Our target was the lipid/polyisoprenoid-binding YceI-like domain-containing protein from Rhodohalobacter. Proteins of the YceI family typically fold into a β-barrel that can hold a long, greasy lipid. This was the chain:

Target sequence: MKLLQILTFIGLWVLTLTAPEGELFSQNRFTPAEEVSRLWIEGSSNVNTFDCVANEYSGEAVVGQNGTEESDQEDQEVTLEVVINVNGFDCGKRKMNSDMKKALKADSYPNITFSYSRAELLNSNDVNQFIVEGDLTVAGVTREISFVAEGDVSENGEMRARGSKKIFMTDYGIEPPTGLLGLIKADDELTVHFDLTAKRI

The binder was an antibody Fv, one heavy-chain and one light-chain variable domain, numbered sequentially along each chain.

Starting design: VH: QVQLQQSGTELMRPGASVKISCKAFGYTYTGYLINWMKQRPGQGLDWIGYIVIGTGKKTNNRKFKGKATLTVDRSSSTAYMELSSLTSEDSAVYYCARSPTLPSAFYYWGQGTLVTVSA VL: DIVLTQSPTYLAVSLGQRATISCRASESVDFEGYSFLHWYQQKPGQPPKLLIYRASNLQSGIPARFSGSGSRTDFTLTINPVETDDVATYYCQQTKSLPSTFGSGTKLEIK

Here is the predicted structure of the unmutated complex.
Amino acid sequence: MKLLQILTFIGLWVLTLTAPEGELFSQNRFTPAEEVSRLWIEGSSNVNTFDCVANEYSGEAVVGQNGTEESDQEDQEVTLEVVINVNGFDCGKRKMNSDMKKALKADSYPNITFSYSRAELLNSNDVNQFIVEGDLTVAGVTREISFVAEGDVSENGEMRARGSKKIFMTDYGIEPPTGLLGLIKADDELTVHFDLTAKRI
Amino acid sequence: QVQLQQSGTELMRPGASVKISCKAFGYTYTGYLINWMKQRPGQGLDWIGYIVIGTGKKTNNRKFKGKATLTVDRSSSTAYMELSSLTSEDSAVYYCARSPTLPSAFYYWGQGTLVTVSA
Amino acid sequence: DIVLTQSPTYLAVSLGQRATISCRASESVDFEGYSFLHWYQQKPGQPPKLLIYRASNLQSGIPARFSGSGSRTDFTLTINPVETDDVATYYCQQTKSLPSTFGSGTKLEIK
């Protein structure tokens, strides 16, 4: 069930459009379609709320075992990584962008990464919902996280995943930044939002 | 068709160590977890910990830290649990069970391995 | 650690009647609208067998006379009607938090 559910998201259209014994090698790579994908962090402070949009990120998902026809349908490995360039965050204000880069230690750790580990289908009534597990690395600190994501497959065979995850900066050794003479303090809790569409190739 | 086959009954002396195996058959996806449980006669189940077959990542219940060591052989899809410094309190049936994620149910169970520790 | 308290410890039910088993958690086992509370049946000499996952979902191959309900801290396994094959010990389990924990068990007998 688990790998088959992931295959339905990632590879269904590829498999149905090719010959049954067709070569599915190299055809099982996916990357975010930047134009229709969004990734942002929602935060708050003692005075307001703010959004920091990730303008520079990349990702790759690879599905399946090459050359093994009997195992392709039921027991496939999935790798998925997302890399976010910290210098590409835009929080809407120049000072806030600078403070965020300092807090995230961008000079030493320019990237935030998420590495997929596993998932299970929770619900497939109206929309598919999955519990997803993986490793999130922020400012050099790695934590295993779990979150619920909604996913579907478009008519074009594009995969879409959307959801959010609350994280705490202090879990990653990050002191919530202060701005403007120390009068503005960001709350420890952040909500990471993602709405990602993956295209083949 | 997933099956978990555990090693056979172990008759042990106090102070010894024993290594129990749990071999997975069927689908060979390596992201799943192998969980270990202890059940003493007539009693309930204690979760010992888990190990991920593909990476060897593991976590032990604090109750079993220093008692149980979890390892894996990726090439044979086999998980191992070693119990050290055996006492009569370690006499139990030990189960392995597979789950897809940490909060998932345990969908597949091994048949159990009886360990008996006697003077 | 989340403690699961099952009641009753022993349950005797006439054939064809309803059996109800309770599991109470010391804190919520819900995450993002899902309850990570599962039910298992165990017969002597056998490993536990999954009956119900995430409070109310019937596992493939389990008869429809088994059902589960509840959320957060209070959960119920119902067997209706009880048959002779149901003589076993029943355990609830939470997997929301590490360490995963099991209830102490409910032994079902036919009276």
């Amino acid at each position: 069930m688990k790998l088959l559910q992931i295959l339905t998201f990632i590879g269904l259209w590829v498999l149905t459009l090719t010959a049954p014994e067709g070569e599915l090698f190299s055809q099982n790579r996916f990357t975010p379609a930047e134009e229709v994908s969004r990734l942002w962090i929602e935060g708050s402070s003692n005075v307001n709320t703010f959004d920091c949009v990730a303008n520079e990120y990349s990702g790759e998902a690879v599905v399946g075992q090459n050359g093994t026809e009997e195992s392709d349908q039921e027991d496939q490995e999935v790798t998925l990584e997302v890399v976010i360039n910290v210098n590409g965050f835009d929080c809407g204000k120049r000072k806030m962008n600078s403070d965020m880069k300092k807090a995230l230690k961008a000079d030493s750790y320019p990237n935030i990464t998420f590495s997929y580990s596993r998932a299970e289908l929770l619900n497939s009534n109206d929309v598919n919902q999955f519990i997803v597990e993986g490793d999130l690395t922020v400012a050099g600190v790695t934590r295993e996280i779990s979150f619920v994501a909604e996913g579907d497959v478009s008519e074009n065979g594009e995969m879409r995943a959307r959801g959010s995850k609350k994280i705490f900066m202090t879990d990653y050794g990050i002191e919530p930044p202060t701005g403007l003479l120390g009068l503005i303090k960001a709350d420890d809790e952040l909500t990471v939002h993602f709405d990602l569409t993956a295209k083949r190739i | 068709q997933v099956q978990l086959q555990q090693s056979g009954t172990e008759l042990m002396r106090p102070g010894a160590s024993v290594k129990i195996s749990c071999k997975a058959f069927g689908y060979t996806y390596t992201g799943y977890l192998i969980n270990w449980m202890k059940q003493r006669p007539g009693q309930g189940l204690d979760w010992i910990g888990y190990i991920v077959i593909g990476t060897g990542k593991k976590t032990n219940n604090r109750k079993f830290k220093g008692k149980a060591t979890l390892t894996v052989d990726r090439s044979s899809s086999t998980a191992y649990m070693e119990l050290s410094s055996l006492t009569s309190e370690d006499s139990a049936v030990y189960y392995c069970a597979r789950s897809p994620t940490l909060p998932s149910a345990f969908y597949y169970w091994g048949q159990g391995t009886l360990v008996t520790v006697s003077a | 650690d989340i403690v699961l308290t099952q009641s009753p410890t022993y349950l005797a039910v006439s054939l064809g009647q309803r059996a109800t088993i309770s599991c109470r958690a010391s804190e919520s086992v819900d995450f993002e609208g899902y309850s990570f509370l599962h039910w298992y049946q165990q017969k002597p000499g056998q490993p536990p067998k999954l009956l119900i996952y995430r409070a109310s979902n019937l596992q493939s191959g389990i008869p429809a006379r088994f059902s589960g309900s509840g959320s957060r801290t209070d959960f119920t396994l119902t067997i209706n009607p009880v048959e002779t094959d149901d003589v076993a010990t029943y355990y609830c389990q939470q997997t929301k938090s590490l360490p995963s924990t099991f209830g102490s068990g409910t032994k079902l007998e036919i009276k």

The site was mostly a strand surface, running through Arg118, Glu120, Leu122, Gln129, Ile131, Glu133, Asp135, Glu144 and Ser146, with a loop at Glu74 to Glu77 along one edge. It was rich in acid, with a greasy patch around Leu122 and Ile131 and a positive charge at Arg118. In the starting model, the heavy chain covered the loop and the acidic strands, while the light chain lay over the greasy patch. Structures and binding verdicts alike were computed, not measured.

The opening step was heavy-chain K57Q/P100G. Lys57, in CDR-H2, made salt bridges with the target's Asp135 and Glu144, and Pro100, in CDR-H3, rested against Glu120. The double mutant ranked far lower than the starting design, which stayed the current lead. The model found no dependable placement for it. Glutamine is neutral, so losing the charge pairing probably hurt, but the glycine may have contributed.

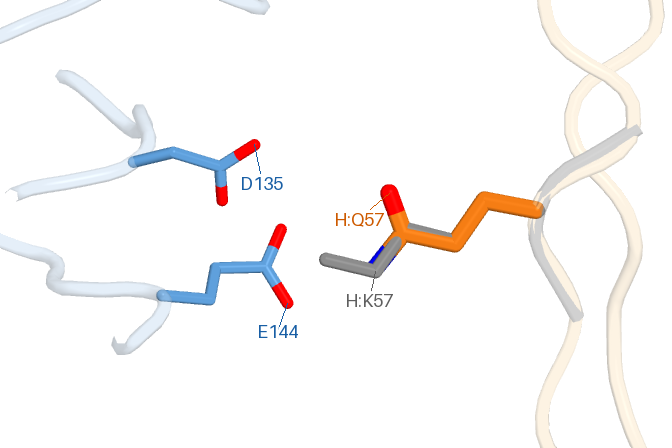
Heavy-chain K57Q laid onto the earlier design's pose, with the old side chain in gray, the new one in orange and the target's Asp135 and Glu144 in blue. Each close-up shows one of several predicted models, with close polar atoms joined by dashes; some don't hold up in repeat predictions, and the text doesn't count them.

Next came heavy-chain Y107F with light-chain F36S. Tyr107 hydrogen-bonded to Glu120 and lay against it; Phe36, in CDR-L1, covered Leu122 and Ile131. The modelled interaction became far weaker, and the current lead stood. Again there was no trustworthy pose. One mutation removed a hydroxyl facing an acid and the other removed an aromatic ring from a greasy patch; either loss could plausibly matter, and this step couldn't separate them.

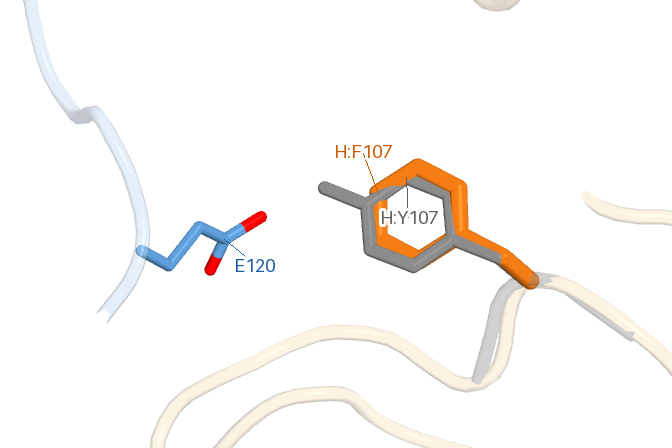
Heavy-chain Y107F laid onto the earlier design's pose, with the target's Glu120.

The following step was heavy-chain K57R/L102T. Lys57 held its two salt bridges, and Leu102 gave Glu133 a backbone hydrogen bond while its side chain sat against that same acid. This pair ranked higher and became the current lead. Arg57 kept both salt bridges, and Thr102 kept the backbone bond and added another hydrogen bond to Glu133. A polar side chain probably suits an acid better than a greasy one, though the arginine may share the credit.

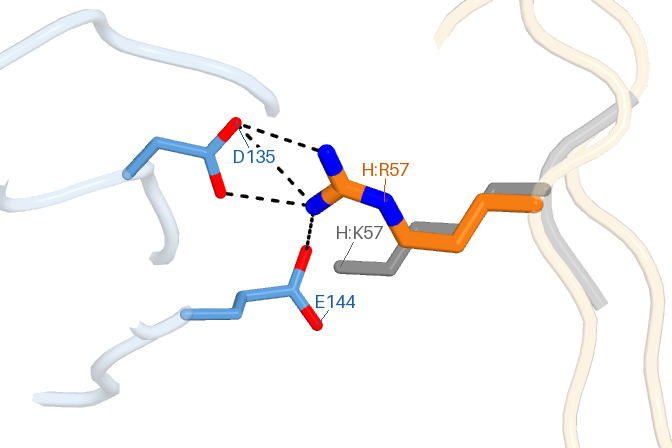
Heavy-chain K57R, with the target's Asp135 and Glu144.

From that lead, heavy-chain P100E was tested alone, with Pro100 still resting against Glu120. The ranking hardly moved, so the mutation was not carried forward. Glu100 only grazed Arg118, Ala119 and Glu120, while heavy-chain Thr28 picked up a hydrogen bond to Asp75. An acid beside Glu120 is not an obvious fit, but nearby Arg118 may have offset the repulsion.

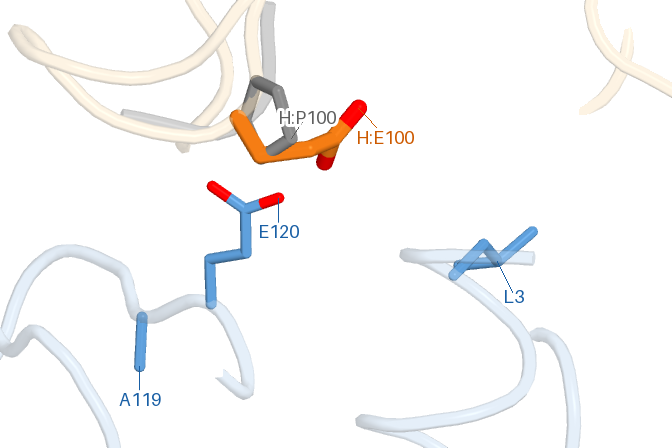
Heavy-chain P100E, with the target's Leu3, Ala119 and Glu120.

Pro100 changed again in heavy-chain L33Y/P100V. Leu33, in CDR-H1, lay against Arg118, and the proline touched Glu120 as before. This version ranked far lower and was dropped. No reliable pose emerged, so there were no new contacts to read. The bulkier tyrosine may have been hard to fit, but valine changed at the same time, and the blame stays shared.

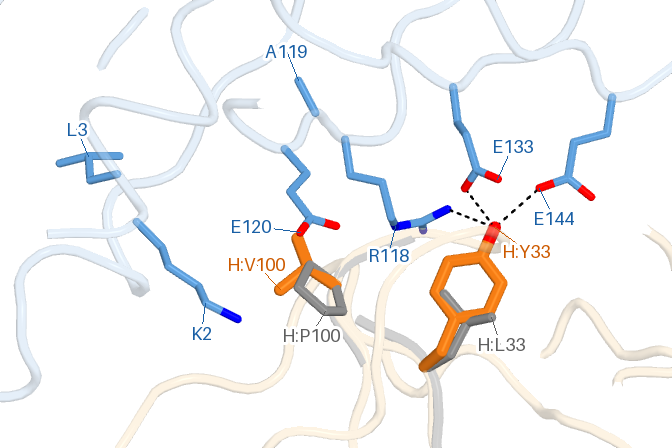
Heavy-chain P100V and L33Y, with target residues including Arg118, Glu120 and Glu133.

Then came heavy-chain G26A/T102I. Gly26 made only slight contact with Asp75, whereas Thr102 gave Glu133 hydrogen bonds from both backbone and side chain. The modelled interaction turned far weaker, and the lead was kept. The binder moved to a different pose, and neither new residue held a steady contact with the target. Isoleucine cannot replace the threonine side chain's hydrogen bond, which probably contributed, though the alanine came along too.

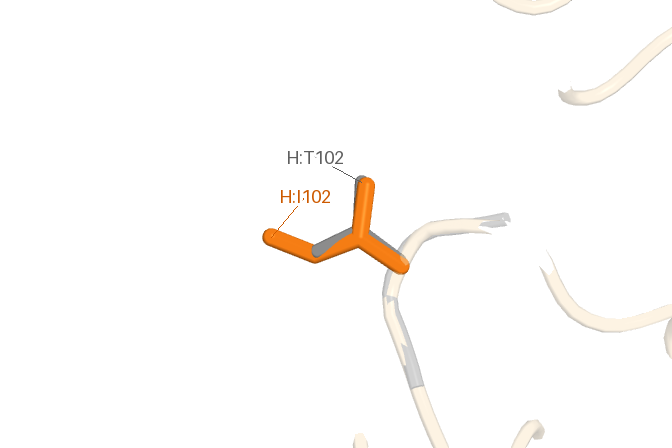
Heavy-chain T102I, with the old binder laid onto the new pose and no target residue close enough to be drawn.

Another step joined heavy-chain S104R to light-chain Y34P. Ser104 hydrogen-bonded to Glu120. Tyr34 covered Leu122, Asn123 and Gln129, and also hydrogen-bonded to Gln129. The result ranked far lower, leaving the lead in place, and the model lost its confident placement. Proline gives up both the aromatic ring and the hydroxyl, a likely cost, but the much larger arginine could equally have been at fault.

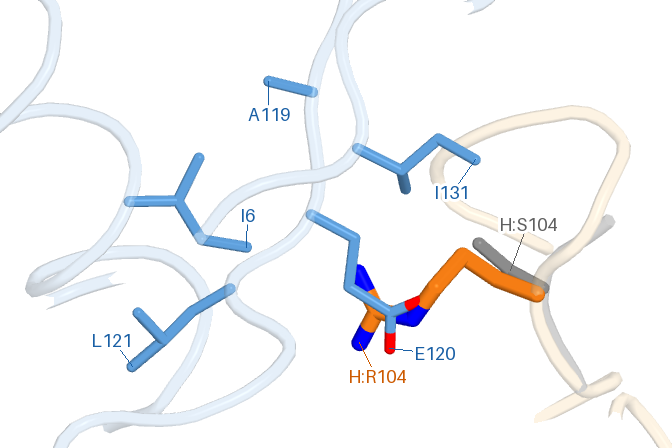
Heavy-chain S104R laid onto the earlier design's pose, with target residues including Glu120 and Ile131.

Tyr34 came up again, as light-chain Y34W with heavy-chain Y27F. The tyrosine had the contacts just described, and heavy-chain Tyr27 merely brushed Asp75. The predicted ranking was essentially level, and the lead did not change. Trp34 kept the contacts with Leu122, Asn123 and Gln129, including the hydrogen bond, and Phe27 still brushed Asp75. The likely reason is simple: both replacements kept an aromatic ring.

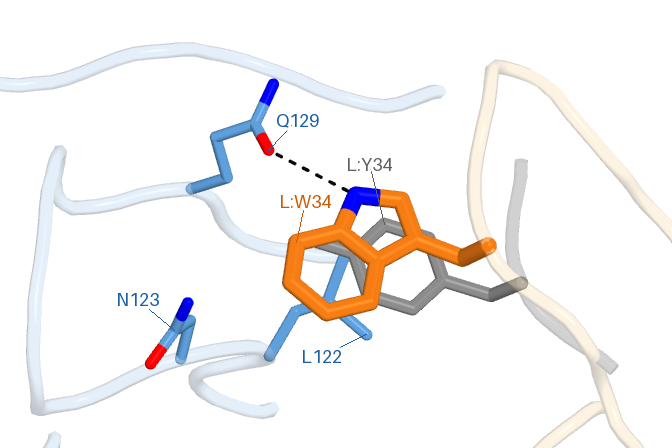
Light-chain Y34W, with the target's Leu122, Asn123 and Gln129.

Light-chain Y53H was a single mutation at a framework position beside CDR-L2, where Tyr53 had no steady contact with the target. The modelled interaction was about as strong as before, and the lead stayed. His53 made no steady contact either. Heavy-chain Thr30 gained hydrogen bonds to Glu77, far from the mutation, and the contacts don't explain why.

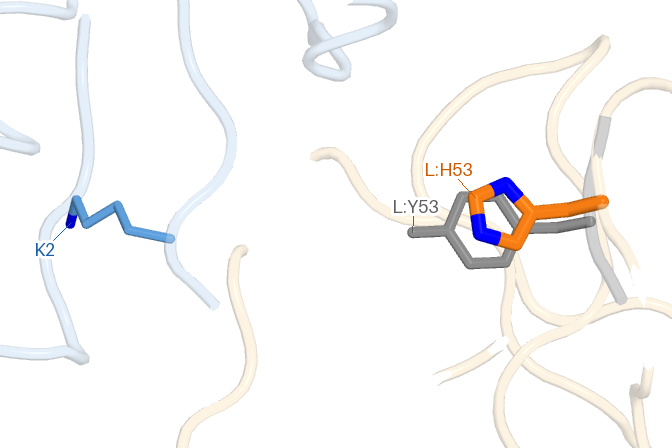
Light-chain Y53H, with the target's Lys2.

Heavy-chain Y50F/S104H followed. Tyr50, in CDR-H2, only just reached Glu144, and Ser104 still had its hydrogen bond to Glu120. This pair ranked far lower and was discarded, again without a dependable pose. Histidine is much bulkier than serine, so crowding is a reasonable suspicion, but the loss of the Tyr50 hydroxyl could also have mattered.

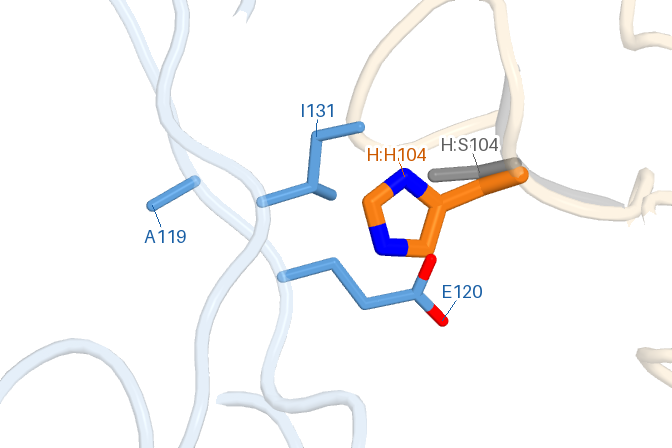
Heavy-chain S104H laid onto the earlier design's pose, with the target's Ala119, Glu120 and Ile131.

Heavy-chain T102R was then paired with light-chain R54Y. Thr102 had its two kinds of hydrogen bond to Glu133. Arg54, in CDR-L2, made a salt bridge with Glu120, hydrogen-bonded to the backbone of Leu121 and Leu122, and covered Leu122. The modelled interaction became far weaker, and the lead survived. Yet Arg102 formed a salt bridge with Glu133 and a hydrogen bond to Ser146, and Tyr54 still hydrogen-bonded to Glu120. The pose had shifted, however, and Tyr54, being neutral, could not replace the old salt bridge. That loss may have outweighed the gains.

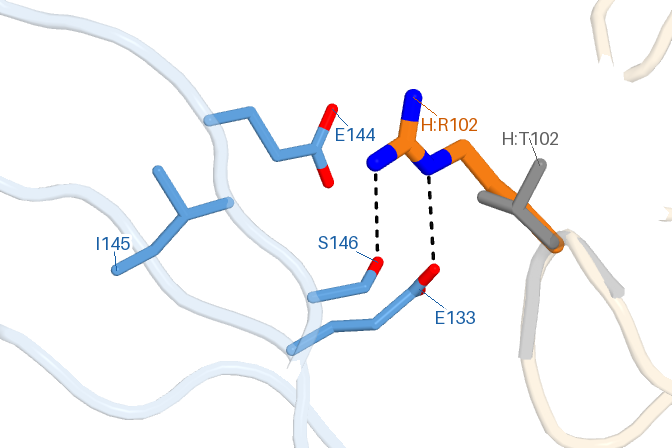
Heavy-chain T102R, with the target's Glu133, Glu144, Ile145 and Ser146.

Light-chain Y53N returned to the framework tyrosine that lacked steady target contact. Its ranking was practically unchanged, so the lead remained. Asn53 found no steady contact. Phe36 lost its contact with Leu122, and Arg54 lost its hydrogen bond to the backbone of Leu121, though the overall prediction did not register those losses.

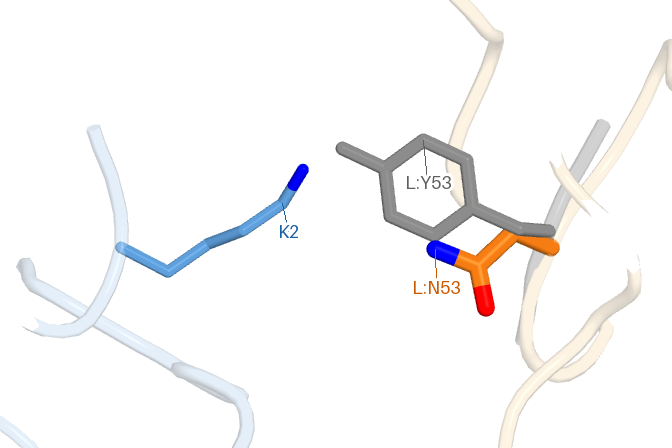
Light-chain Y53N, with the target's Lys2.

Heavy-chain P103K was another single mutation. Pro103, in CDR-H3, rested on Ile131. The lysine version ranked higher and became the current lead, adding to K57R/L102T. Lys103 kept touching Ile131 and also reached Ser146, probably because its chain is longer. Elsewhere, Tyr29 gained contact with Gln76 and Thr30 gained hydrogen bonds to Glu77, while Thr101 lost its contact with Ile131.

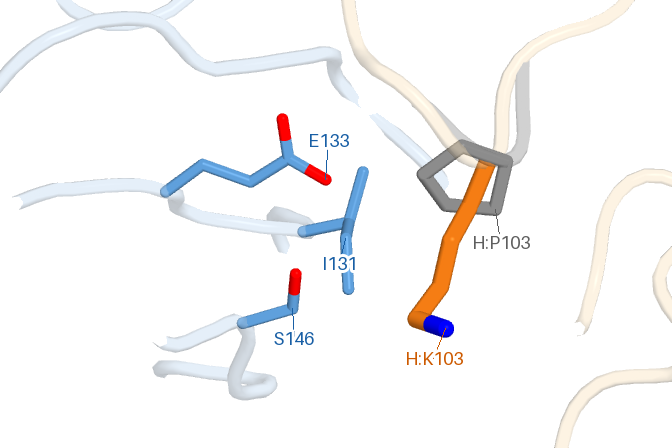
Heavy-chain P103K, with the target's Ile131, Glu133 and Ser146.

On this new lead, heavy-chain T30R was combined with light-chain Y34F. Thr30 hydrogen-bonded to Glu77 through backbone and side chain; Tyr34 now covered Val148 as well as Leu122, Asn123 and Gln129, and kept its bond to Gln129. The pair ranked about level, and neither mutation was adopted. Arg30 only skimmed Glu77, despite their opposite charges. Phe34 lost the hydrogen bond but kept every surface contact, so its ring may have done most of the work.

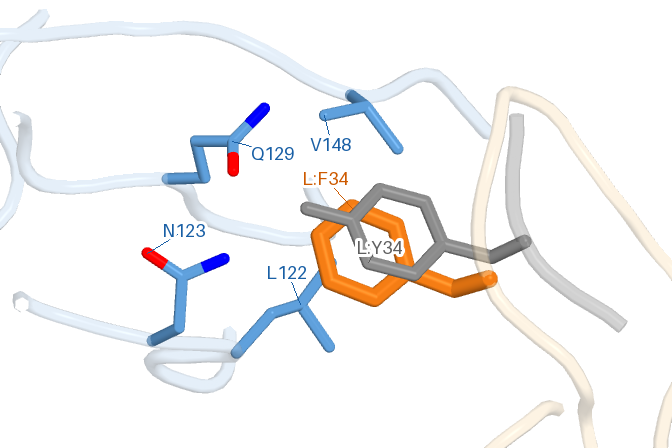
Light-chain Y34F, with the target's Leu122, Asn123, Gln129 and Val148.

Heavy-chain P100E was then repeated on the new lead, where Pro100 still touched Glu120. Once more the prediction was nearly flat, and the lead held. Glu100 again made only marginal contact with Arg118, Ala119 and Glu120. Tyr29 lost its contacts with Gln76 and Glu77, and Tyr32 its hydrogen bond to Asp75. The contacts alone don't show why those losses cost so little.

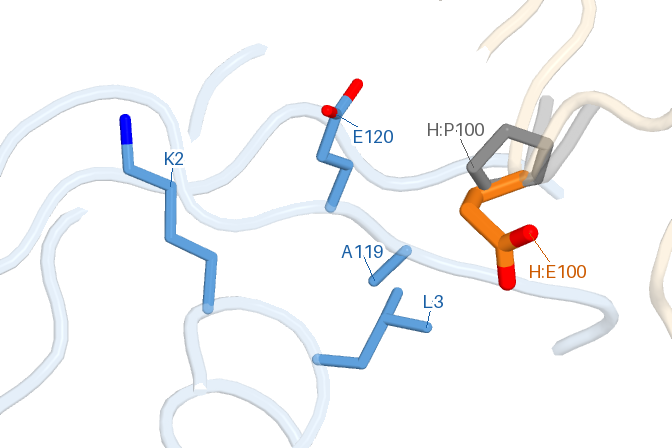
Heavy-chain P100E on the newer lead, with the target's Lys2, Leu3, Ala119 and Glu120.

Heavy-chain Y27T/L33Q came next. Tyr27 lightly touched Glu74, and Leu33 lay against Arg118. The double mutant ranked lower, and the lead was retained. Gln33 kept its place on Arg118 and added a hydrogen bond, and Arg98 formed a salt bridge with Asp75. But Gly31 lost its backbone hydrogen bond to Arg118, Tyr32 lost its bond to Asp75, and Arg57 came close to Arg118. Repulsion between those two positive charges may have contributed.

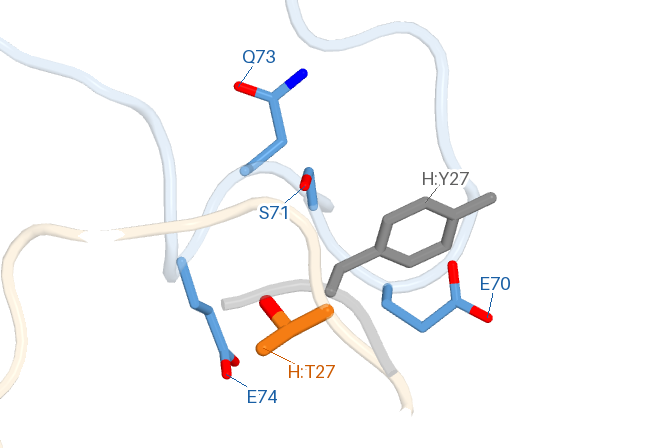
Heavy-chain Y27T, with the target's Glu70, Ser71, Gln73 and Glu74.

The best design overall was therefore the one carrying heavy-chain K57R/L102T/P103K, with the light chain untouched. It ranked far higher than the starting design, and its predicted interface was confident.

Final design: VH: QVQLQQSGTELMRPGASVKISCKAFGYTYTGYLINWMKQRPGQGLDWIGYIVIGTGRKTNNRKFKGKATLTVDRSSSTAYMELSSLTSEDSAVYYCARSPTTKSAFYYWGQGTLVTVSA VL: DIVLTQSPTYLAVSLGQRATISCRASESVDFEGYSFLHWYQQKPGQPPKLLIYRASNLQSGIPARFSGSGSRTDFTLTINPVETDDVATYYCQQTKSLPSTFGSGTKLEIK

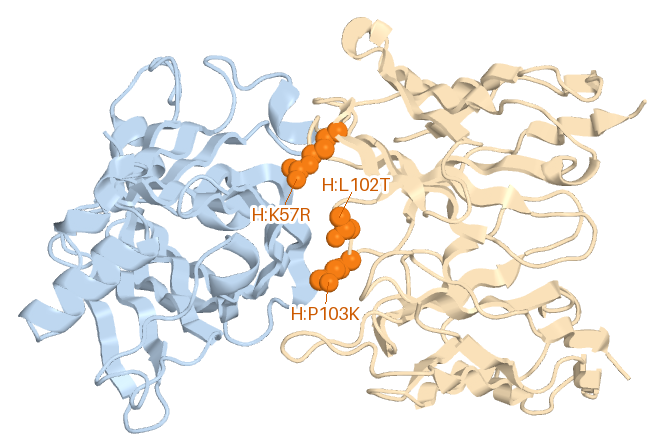
The whole final complex, with the target in pale blue, the binder in pale orange and the side chains that differ from the start as orange spheres.

So what did this target seem to want? The predictions favored positive charge at heavy-chain 57, facing Asp135 and Glu144, with arginine in the best design. They favored a small, polar threonine at 102 against Glu133; isoleucine and arginine did badly there, though each had a partner mutation. Lysine at 103, spanning Ile131 and Ser146, had the clearest support, because it was tested alone.

Beneath that, serine at 104 and tyrosine at 107 both hydrogen-bonded to Glu120 and look worth keeping, as does leucine at 33 on Arg118, although every test of those three was a paired one. On the light chain, the predictions favored an aromatic residue at 34, and probably Phe36 and Arg54 as they stood. Heavy-chain 100 tolerated glutamate, and light-chain 53 tolerated histidine and asparagine, so neither offered much leverage. The things to avoid were giving up positive charge opposite the acids, putting bulk at 104, and trusting one new salt bridge or hydrogen bond to rescue a pose that had shifted.